# Shaping a minibinder for an actinomycete DUF6457 protein

The target is a DUF6457 domain-containing protein from Actinomycetes, and the sequence here may represent a single domain of it.

Target sequence: MSGSADANALSEWVTAVSRELGLEDAVESASTVDMVLDLTSDVAHGVSRPGAPVTAFLIGVAAGRADDPAVAARDYAGKISKLAEGWGADTERAEPANDQEQRG

Starting minibinder, 91 residues: DEAIIEATARTVKGMTSADDVVKFGSLSLILIAMALAKRKKRVEESEELSGKDKARELKEIARLERKRLNLLRKVVNKIMKLEAEEAAAHQ

Modelled complex:
């Protein structure tokens, strides 16, 4: 299955899980999918693809401590996306031969 | 909660795209965490549950959090396996 077909499957999955677990009013499917897609894209490109689910796991731990986990998860996702962008920008600037030369 | 963790693991196992595993695995890990957090808050705030029943429920939630950690390991391992296969295919 291509990534495009899986976007609809992701939204259906969020809807089904939210209903099963009683998250309907805290989790809106389209915005949750968008939040996760933005986060995972930023982390995958700025850090690494395996880093994305690790980040999602840690956001879940942190959000689980909050009064409103869904709101906290969105806030943390935004903060981590910004961190990942800065991480990748430093990596892109540091990858030229000069960086190789420094490390020898 | 447990059924969703197990269903996620089965789905990830059958996936062939690292990007799909990244998206689906990350989404599932967050949703499960939010559900367990909501369940934990309900248990802690309950005025109907005895202290013994609260302890039992919190122990079950902790067990499910360990399963969520195992799910993370499966998701990461699958991504790394698919990445290795992608690199080999591009040579």
């Amino acid at each position: 299955m291509s990534g495009s077909a899986d976007a609809n499957a992701l939204s259906e999955w969020v809807t089904a899980v939210s209903r099963e677990l009683g998250l309907e009013d805290a989790v809106e499917s389209a915005s949750t999918v968008d939040m996760v897609l933005d986060l995972t894209s930023d982390v995958a490109h700025g850090v690494s693809r395996p880093g994305a689910p690790v980040t999602a796991f840690l956001i879940g731990v942190a959000a689980g401590r909050a009064d409103d986990p869904a709101v906290a998860a969105r806030d943390y996702a935004g903060k981590i996306s910004k961190l990942a962008e800065g991480w990748g920008a430093d990596t892109e600037r540091a990858e030229p031969a000069n960086d190789q030369e420094q490390r020898g | 909660d447990e059924a969703i963790i197990e269903a996620t693991a089965r789905t990830v196992k059958g996936m062939t795209s690292a990007d799909d595993v990244v998206k689906f695995g990350s989404l599932s890990l967050i949703l499960i965490a939010m559900a367990l957090a909501k369940r934990k808050k309900r248990v802690e705030e309950s005025e109907e549950l005895s202290g013994k029943d609260k302890a039992r429920e919190l122990k079950e939630i902790a067990r499910l959090e360990r399963k969520r950690l195992n799910l993370l390991r499966k998701v990461v391992n699958k991504i790394m396996k698919l990445e290795a296969e992608e690199a080999a295919a591009h040579q």

The site is mostly helical, with nonpolar target residues such as Trp13, Val36, Pro53 and Phe57 alongside charged ones such as Glu20 and Arg49. The binder meets it mainly through helices 2 and 3.

All structures and rankings here reflect computed predictions of the interface, and none comes from a laboratory measurement. Each candidate makes one substitution in the best design so far and is compared with it.

## The amino terminus and helix 2

The binder's Asp1 only grazes target Leu21. What does D1S do?

Result: The candidate ranks higher, and D1S is carried forward. Serine is just as loosely associated with Leu21, so the contacts do not explain the gain.

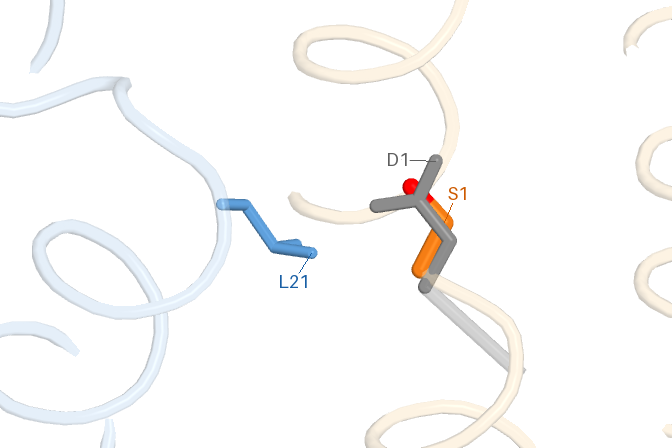
D1S beside target Leu21, with the old side chain in gray, the new one in orange and target residues in blue. Here and below, any dashes link polar atoms that lie close in one sampled model; only those that persist from model to model count as bonds in the text.

Binder Ser26, in helix 2, lies at the edge of contact with target Val36, Thr40, Ala52, Pro53 and Ala56. How does S26Y fare?

Result: It ranks far lower. The binder can no longer be placed reliably on the target, possibly because the ring has no room there.

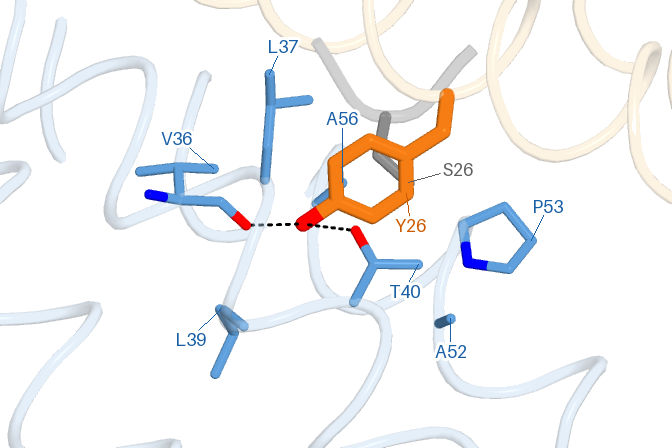
S26Y near target Val36, Thr40, Ala52, Pro53 and Ala56.

Farther along helix 2, Met34 rests against target Leu23 and Ala70. What follows from M34L?

Result: The ranking hardly moves, and methionine stays. Leucine keeps both partners and adds target Pro69, while a few contacts shift elsewhere. Either nonpolar side chain seems to suit this patch.

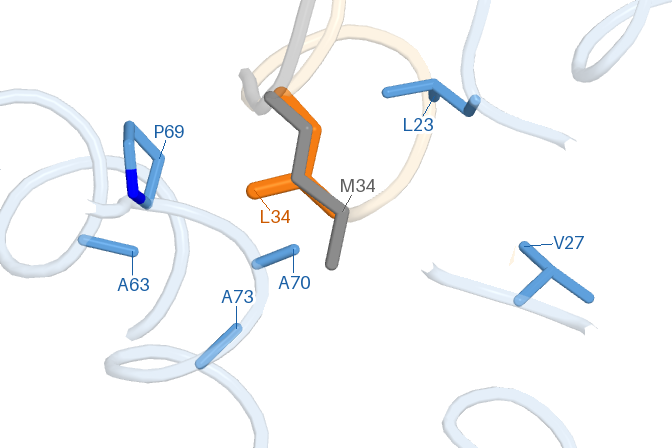
M34L with target Leu23, Pro69 and Ala70.

Binder Leu27, also in helix 2, sits against target Leu10, Val14 and Val36. How does L27M compare?

Result: The two rank about level, so leucine remains. Methionine trades target Leu10 for Thr32 and Val33, and its similar size and nonpolar character probably make it an even exchange.

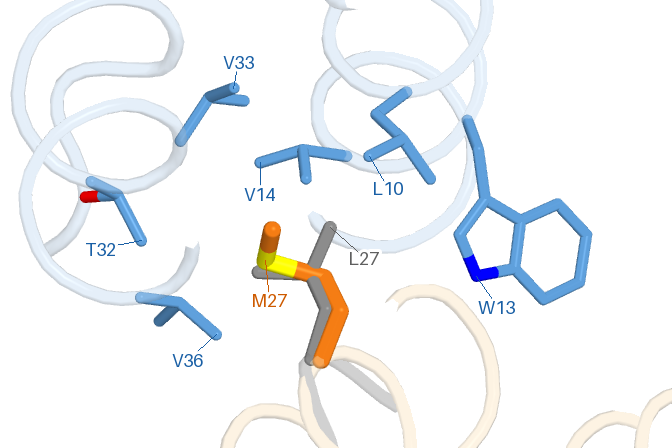
L27M among target Leu10, Val14, Thr32, Val33 and Val36.

## The faces of helices 2 and 3

In the binder's helix 3, Leu72 contacts target Pro53, Val54 and Phe57. What is the effect of L72F?

Result: This candidate ranks lower. Phenylalanine meets the same residues, and binder Val76 now reaches target Pro53. The flat ring may match this surface less well than leucine does.

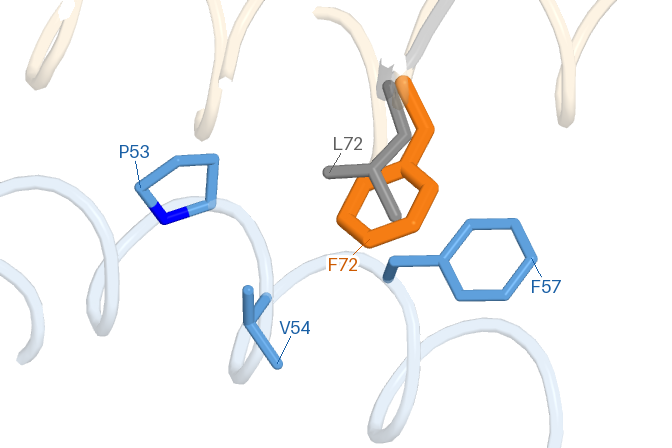
L72F against target Pro53, Val54 and Phe57.

Binder Ala37, in helix 2, lies against target Gly64. Where does A37L rank?

Result: Lower than the best design so far. Leucine still contacts only Gly64. Glycine lets helices approach closely, which may leave little space for a larger partner.

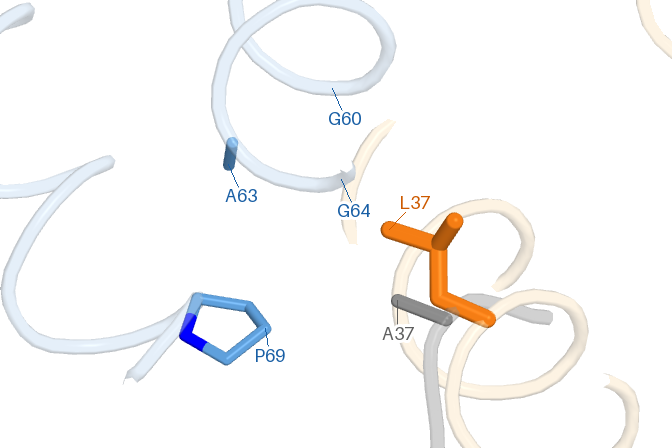
A37L near target Gly60, Ala63, Gly64 and Pro69.

Binder Ser26 skims the target around Thr40, Ala52 and Ala56. What happens with S26N?

Result: The design ranks far lower. Asparagine hydrogen-bonds to target Thr40 and presses against Ala52 and Ala56, while binder Met34 loses target Leu23. Together with tyrosine, this suggests a size limit that a hydrogen bond cannot offset.

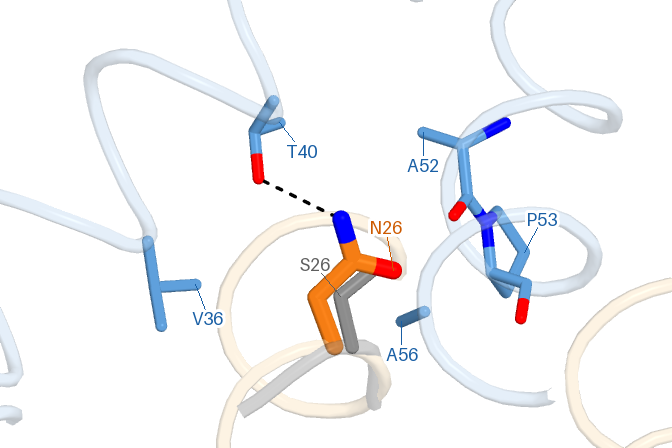
S26N beside target Thr40, Ala52 and Ala56.

Binder Leu27 occupies the patch formed by target Leu10, Val14 and Val36. What does L27W bring?

Result: A much lower rank. Tryptophan also reaches target Val27, Val33 and Leu37, but binder Ile4 and Val22 lose target Glu20 and Thr40, respectively. Its bulk may disturb the seating of the binder.

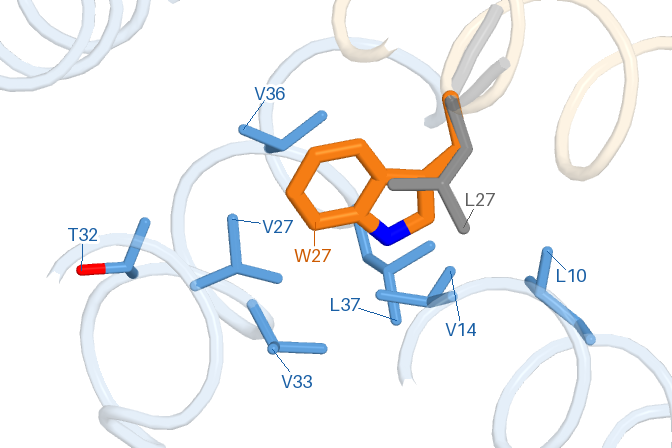
L27W among target Leu10, Val14, Val27, Val33, Val36 and Leu37.

Back on helix 3, Leu72 covers target Pro53, Val54 and Phe57. How does L72W fare?

Result: It ranks far lower. Tryptophan retains those partners, but among other shifts, binder Val22 and Lys23 lose target Thr40 and Leu37. The penalty grows from phenylalanine to tryptophan, which points to crowding.

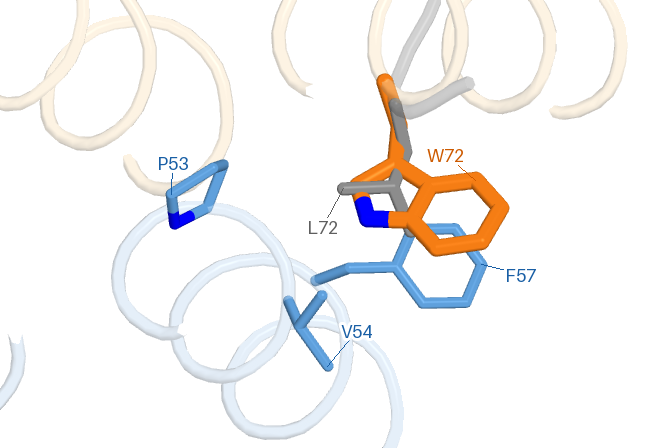
L72W against target Pro53, Val54 and Phe57.

## The surface near target Trp13 and Leu21

Binder Ile4, in helix 1, touches target Val17, Glu20 and Leu21. What does I4R do?

Result: The candidate ranks lower. Arginine forms a salt bridge with target Glu20 but gives up Val17 and Leu21. The charge pair probably does not repay the lost nonpolar packing.

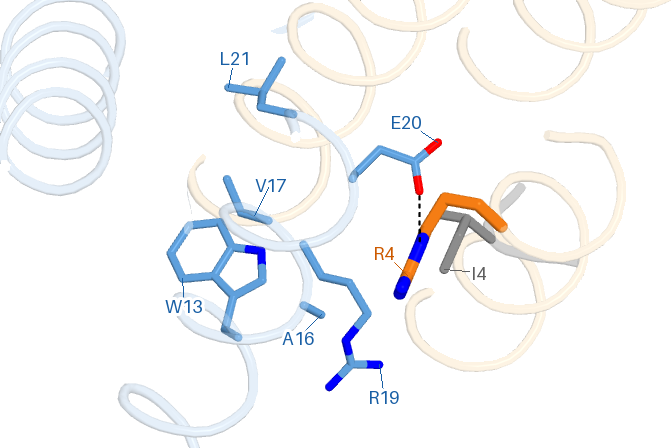
I4R near target Val17, Glu20 and Leu21.

Binder Met34 leans on target Leu23 and Ala70. How does M34E compare?

Result: Glutamate ranks lower, although it reaches the same residues. Since leucine is tolerated here, the likely cost is a charge placed against a nonpolar surface.

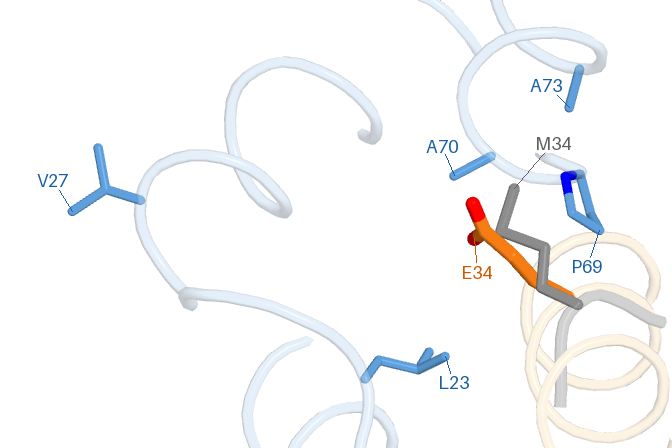
M34E with target Leu23, Pro69 and Ala70.

Phe24, in the binder's helix 2, meets target Leu10 and Trp13. What follows from F24Y?

Result: The rank is essentially unchanged, and phenylalanine stays. Tyrosine keeps both contacts, and its hydroxyl appears to make little difference.

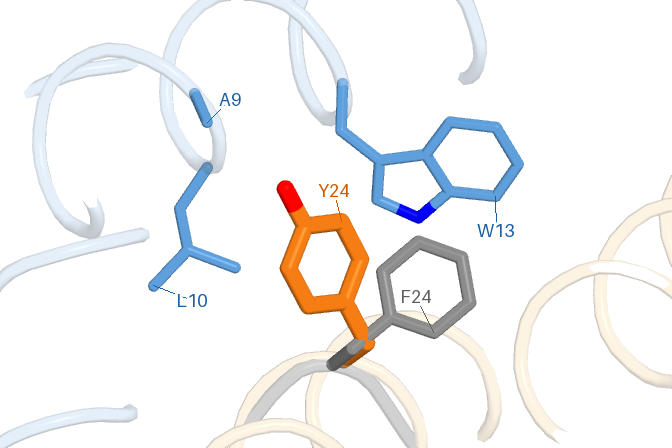
F24Y beside target Ala9, Leu10 and Trp13.

At the binder's tip, Ser1 brushes target Leu21. Where does S1E rank?

Result: About level, so serine is retained. Glutamate makes fuller contact with Leu21. Because it is acidic like the original aspartate, charge removal alone is unlikely to explain the gain from D1S.

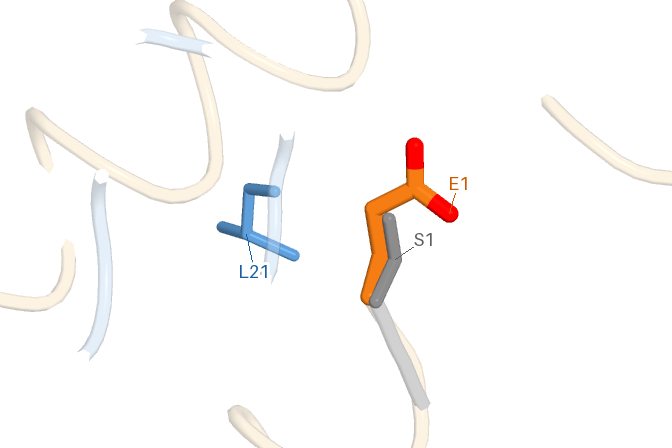
S1E beside target Leu21.

## The helix 2 contacts around target Val36 and Thr40

Binder Leu27 has target Leu10, Val14 and Val36 as neighbors. What is the effect of L27E?

Result: The design ranks far lower. Glutamate has the same neighbors, so the penalty probably comes from taking its charge out of water with no partner to compensate.

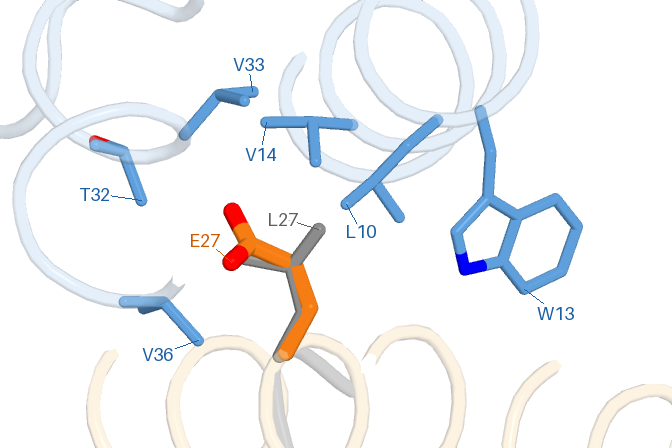
L27E among target Leu10, Val14 and Val36.

Early in helix 2, binder Val22 contacts target Thr40 and Arg49. What happens with V22W?

Result: This substitution ranks much lower. Tryptophan keeps both and extends to target Ser41, Ala44 and Ala52. Those contacts do not explain the drop, though accommodating the large ring may strain the fit.

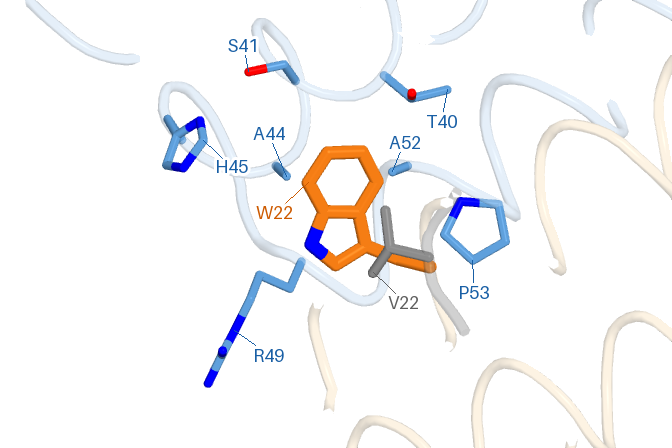
V22W near target Thr40, Ser41, Ala44, Arg49 and Ala52.

Binder Ser28, in helix 2, hydrogen-bonds to target Trp13. How does S28W fare?

Result: It ranks lower. The new ring lies against target Val14 and Val17, but the hydrogen bond disappears and, among other changes, binder Phe24 loses target Trp13. These losses plausibly outweigh the added packing.

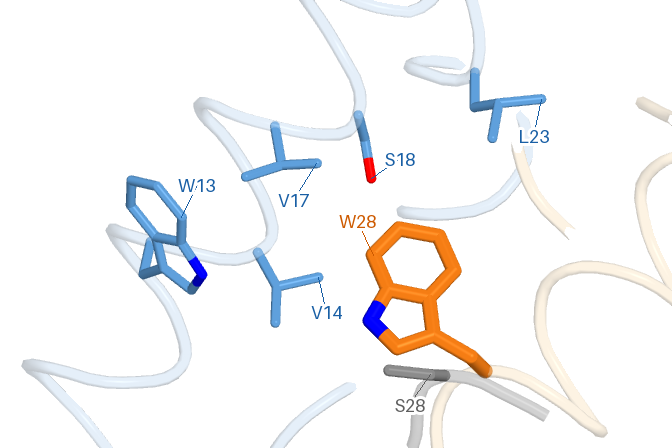
S28W with target Trp13, Val14 and Val17.

Binder Leu27 nestles among target Leu10, Val14 and Val36. What does L27I do?

Result: Isoleucine ranks higher and joins Ser1 in the best design so far. It holds target Val14 and Val36 and exchanges Leu10 for Val33. Methionine also reaches Val33 without benefit, so the advantage may lie in isoleucine's shape, branched close to the backbone.

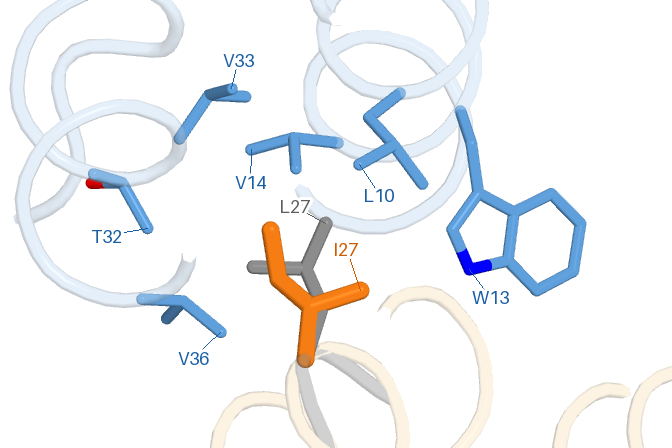
L27I among target Leu10, Val14, Val33 and Val36.

Binder Ile27 now sits against target Val14, Val33 and Val36. How does I27H compare?

Result: The candidate ranks far lower. Histidine adds target Leu10 and Leu37 and hydrogen-bonds to the backbone of Val33. A polar ring seems poorly suited to this nonpolar patch, even with that bond.

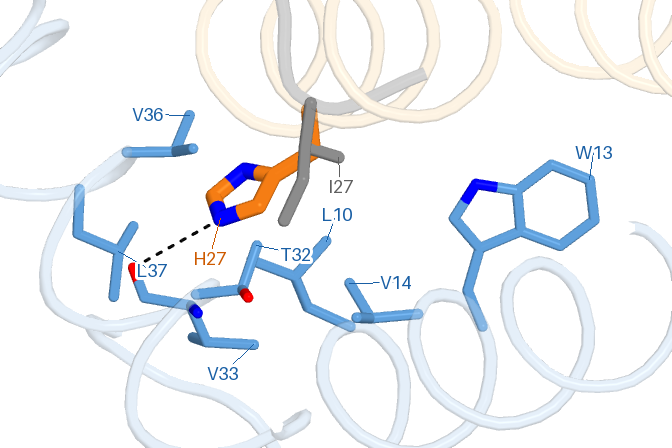
I27H among target Leu10, Val14, Val33, Val36 and Leu37.

About a turn along helix 2, binder Ile30 rests on target Ala56. What follows from I30F?

Result: The design ranks higher, and I30F is kept. Phenylalanine spans target Thr32, Met35, Val36, Ala56, Ile59, Gly60 and Ala73, with some contacts gained and lost elsewhere. It probably fills a pocket between target helices that isoleucine leaves largely empty.

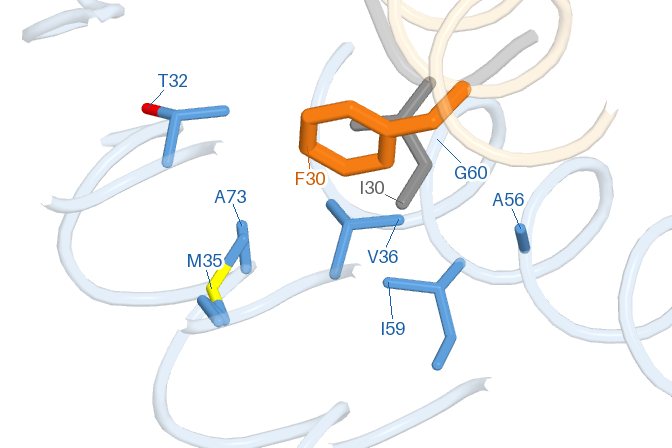
I30F with target Thr32, Met35, Val36, Ala56, Ile59, Gly60 and Ala73.

## The whole interface

The best design overall combines D1S, L27I and I30F. It ranks far higher than the start, and its interface is predicted with confidence.

Final sequence: SEAIIEATARTVKGMTSADDVVKFGSISLFLIAMALAKRKKRVEESEELSGKDKARELKEIARLERKRLNLLRKVVNKIMKLEAEEAAAHQ

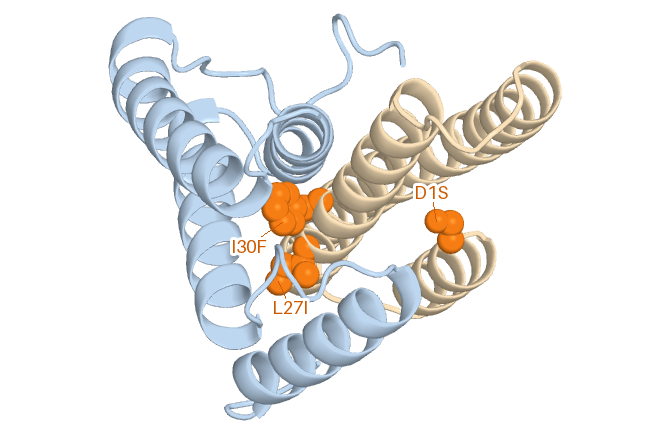
The final complex, with the target in pale blue, the binder in pale orange and the side chains from D1S, L27I and I30F as orange spheres.

The predictions favor a binder whose helix 2 carries closely fitted nonpolar side chains: isoleucine at 27, phenylalanine at 30, and methionine or leucine at 34. Around them, they favor small residues, namely Ser26, Ala37 and Ser28 with its hydrogen bond to target Trp13. Binder position 24 accepts phenylalanine or tyrosine, and position 1 serine or glutamate.

On the flanks, binder Ile4 covers target Val17 and Leu21, while binder Leu72 suits target Pro53, Val54 and Phe57. Binder Asp19, Glu83 and Glu86 form modelled salt bridges with target Arg49, though no candidate tests their value.

The predictions disfavor charge at binder positions 4, 27 and 34, the rings tried at 22, 27 and 72, and larger side chains at 26, 28 and 37. Extra contacts alone are a poor guide: added bulk is favored at position 30, where the target appears to have room for it.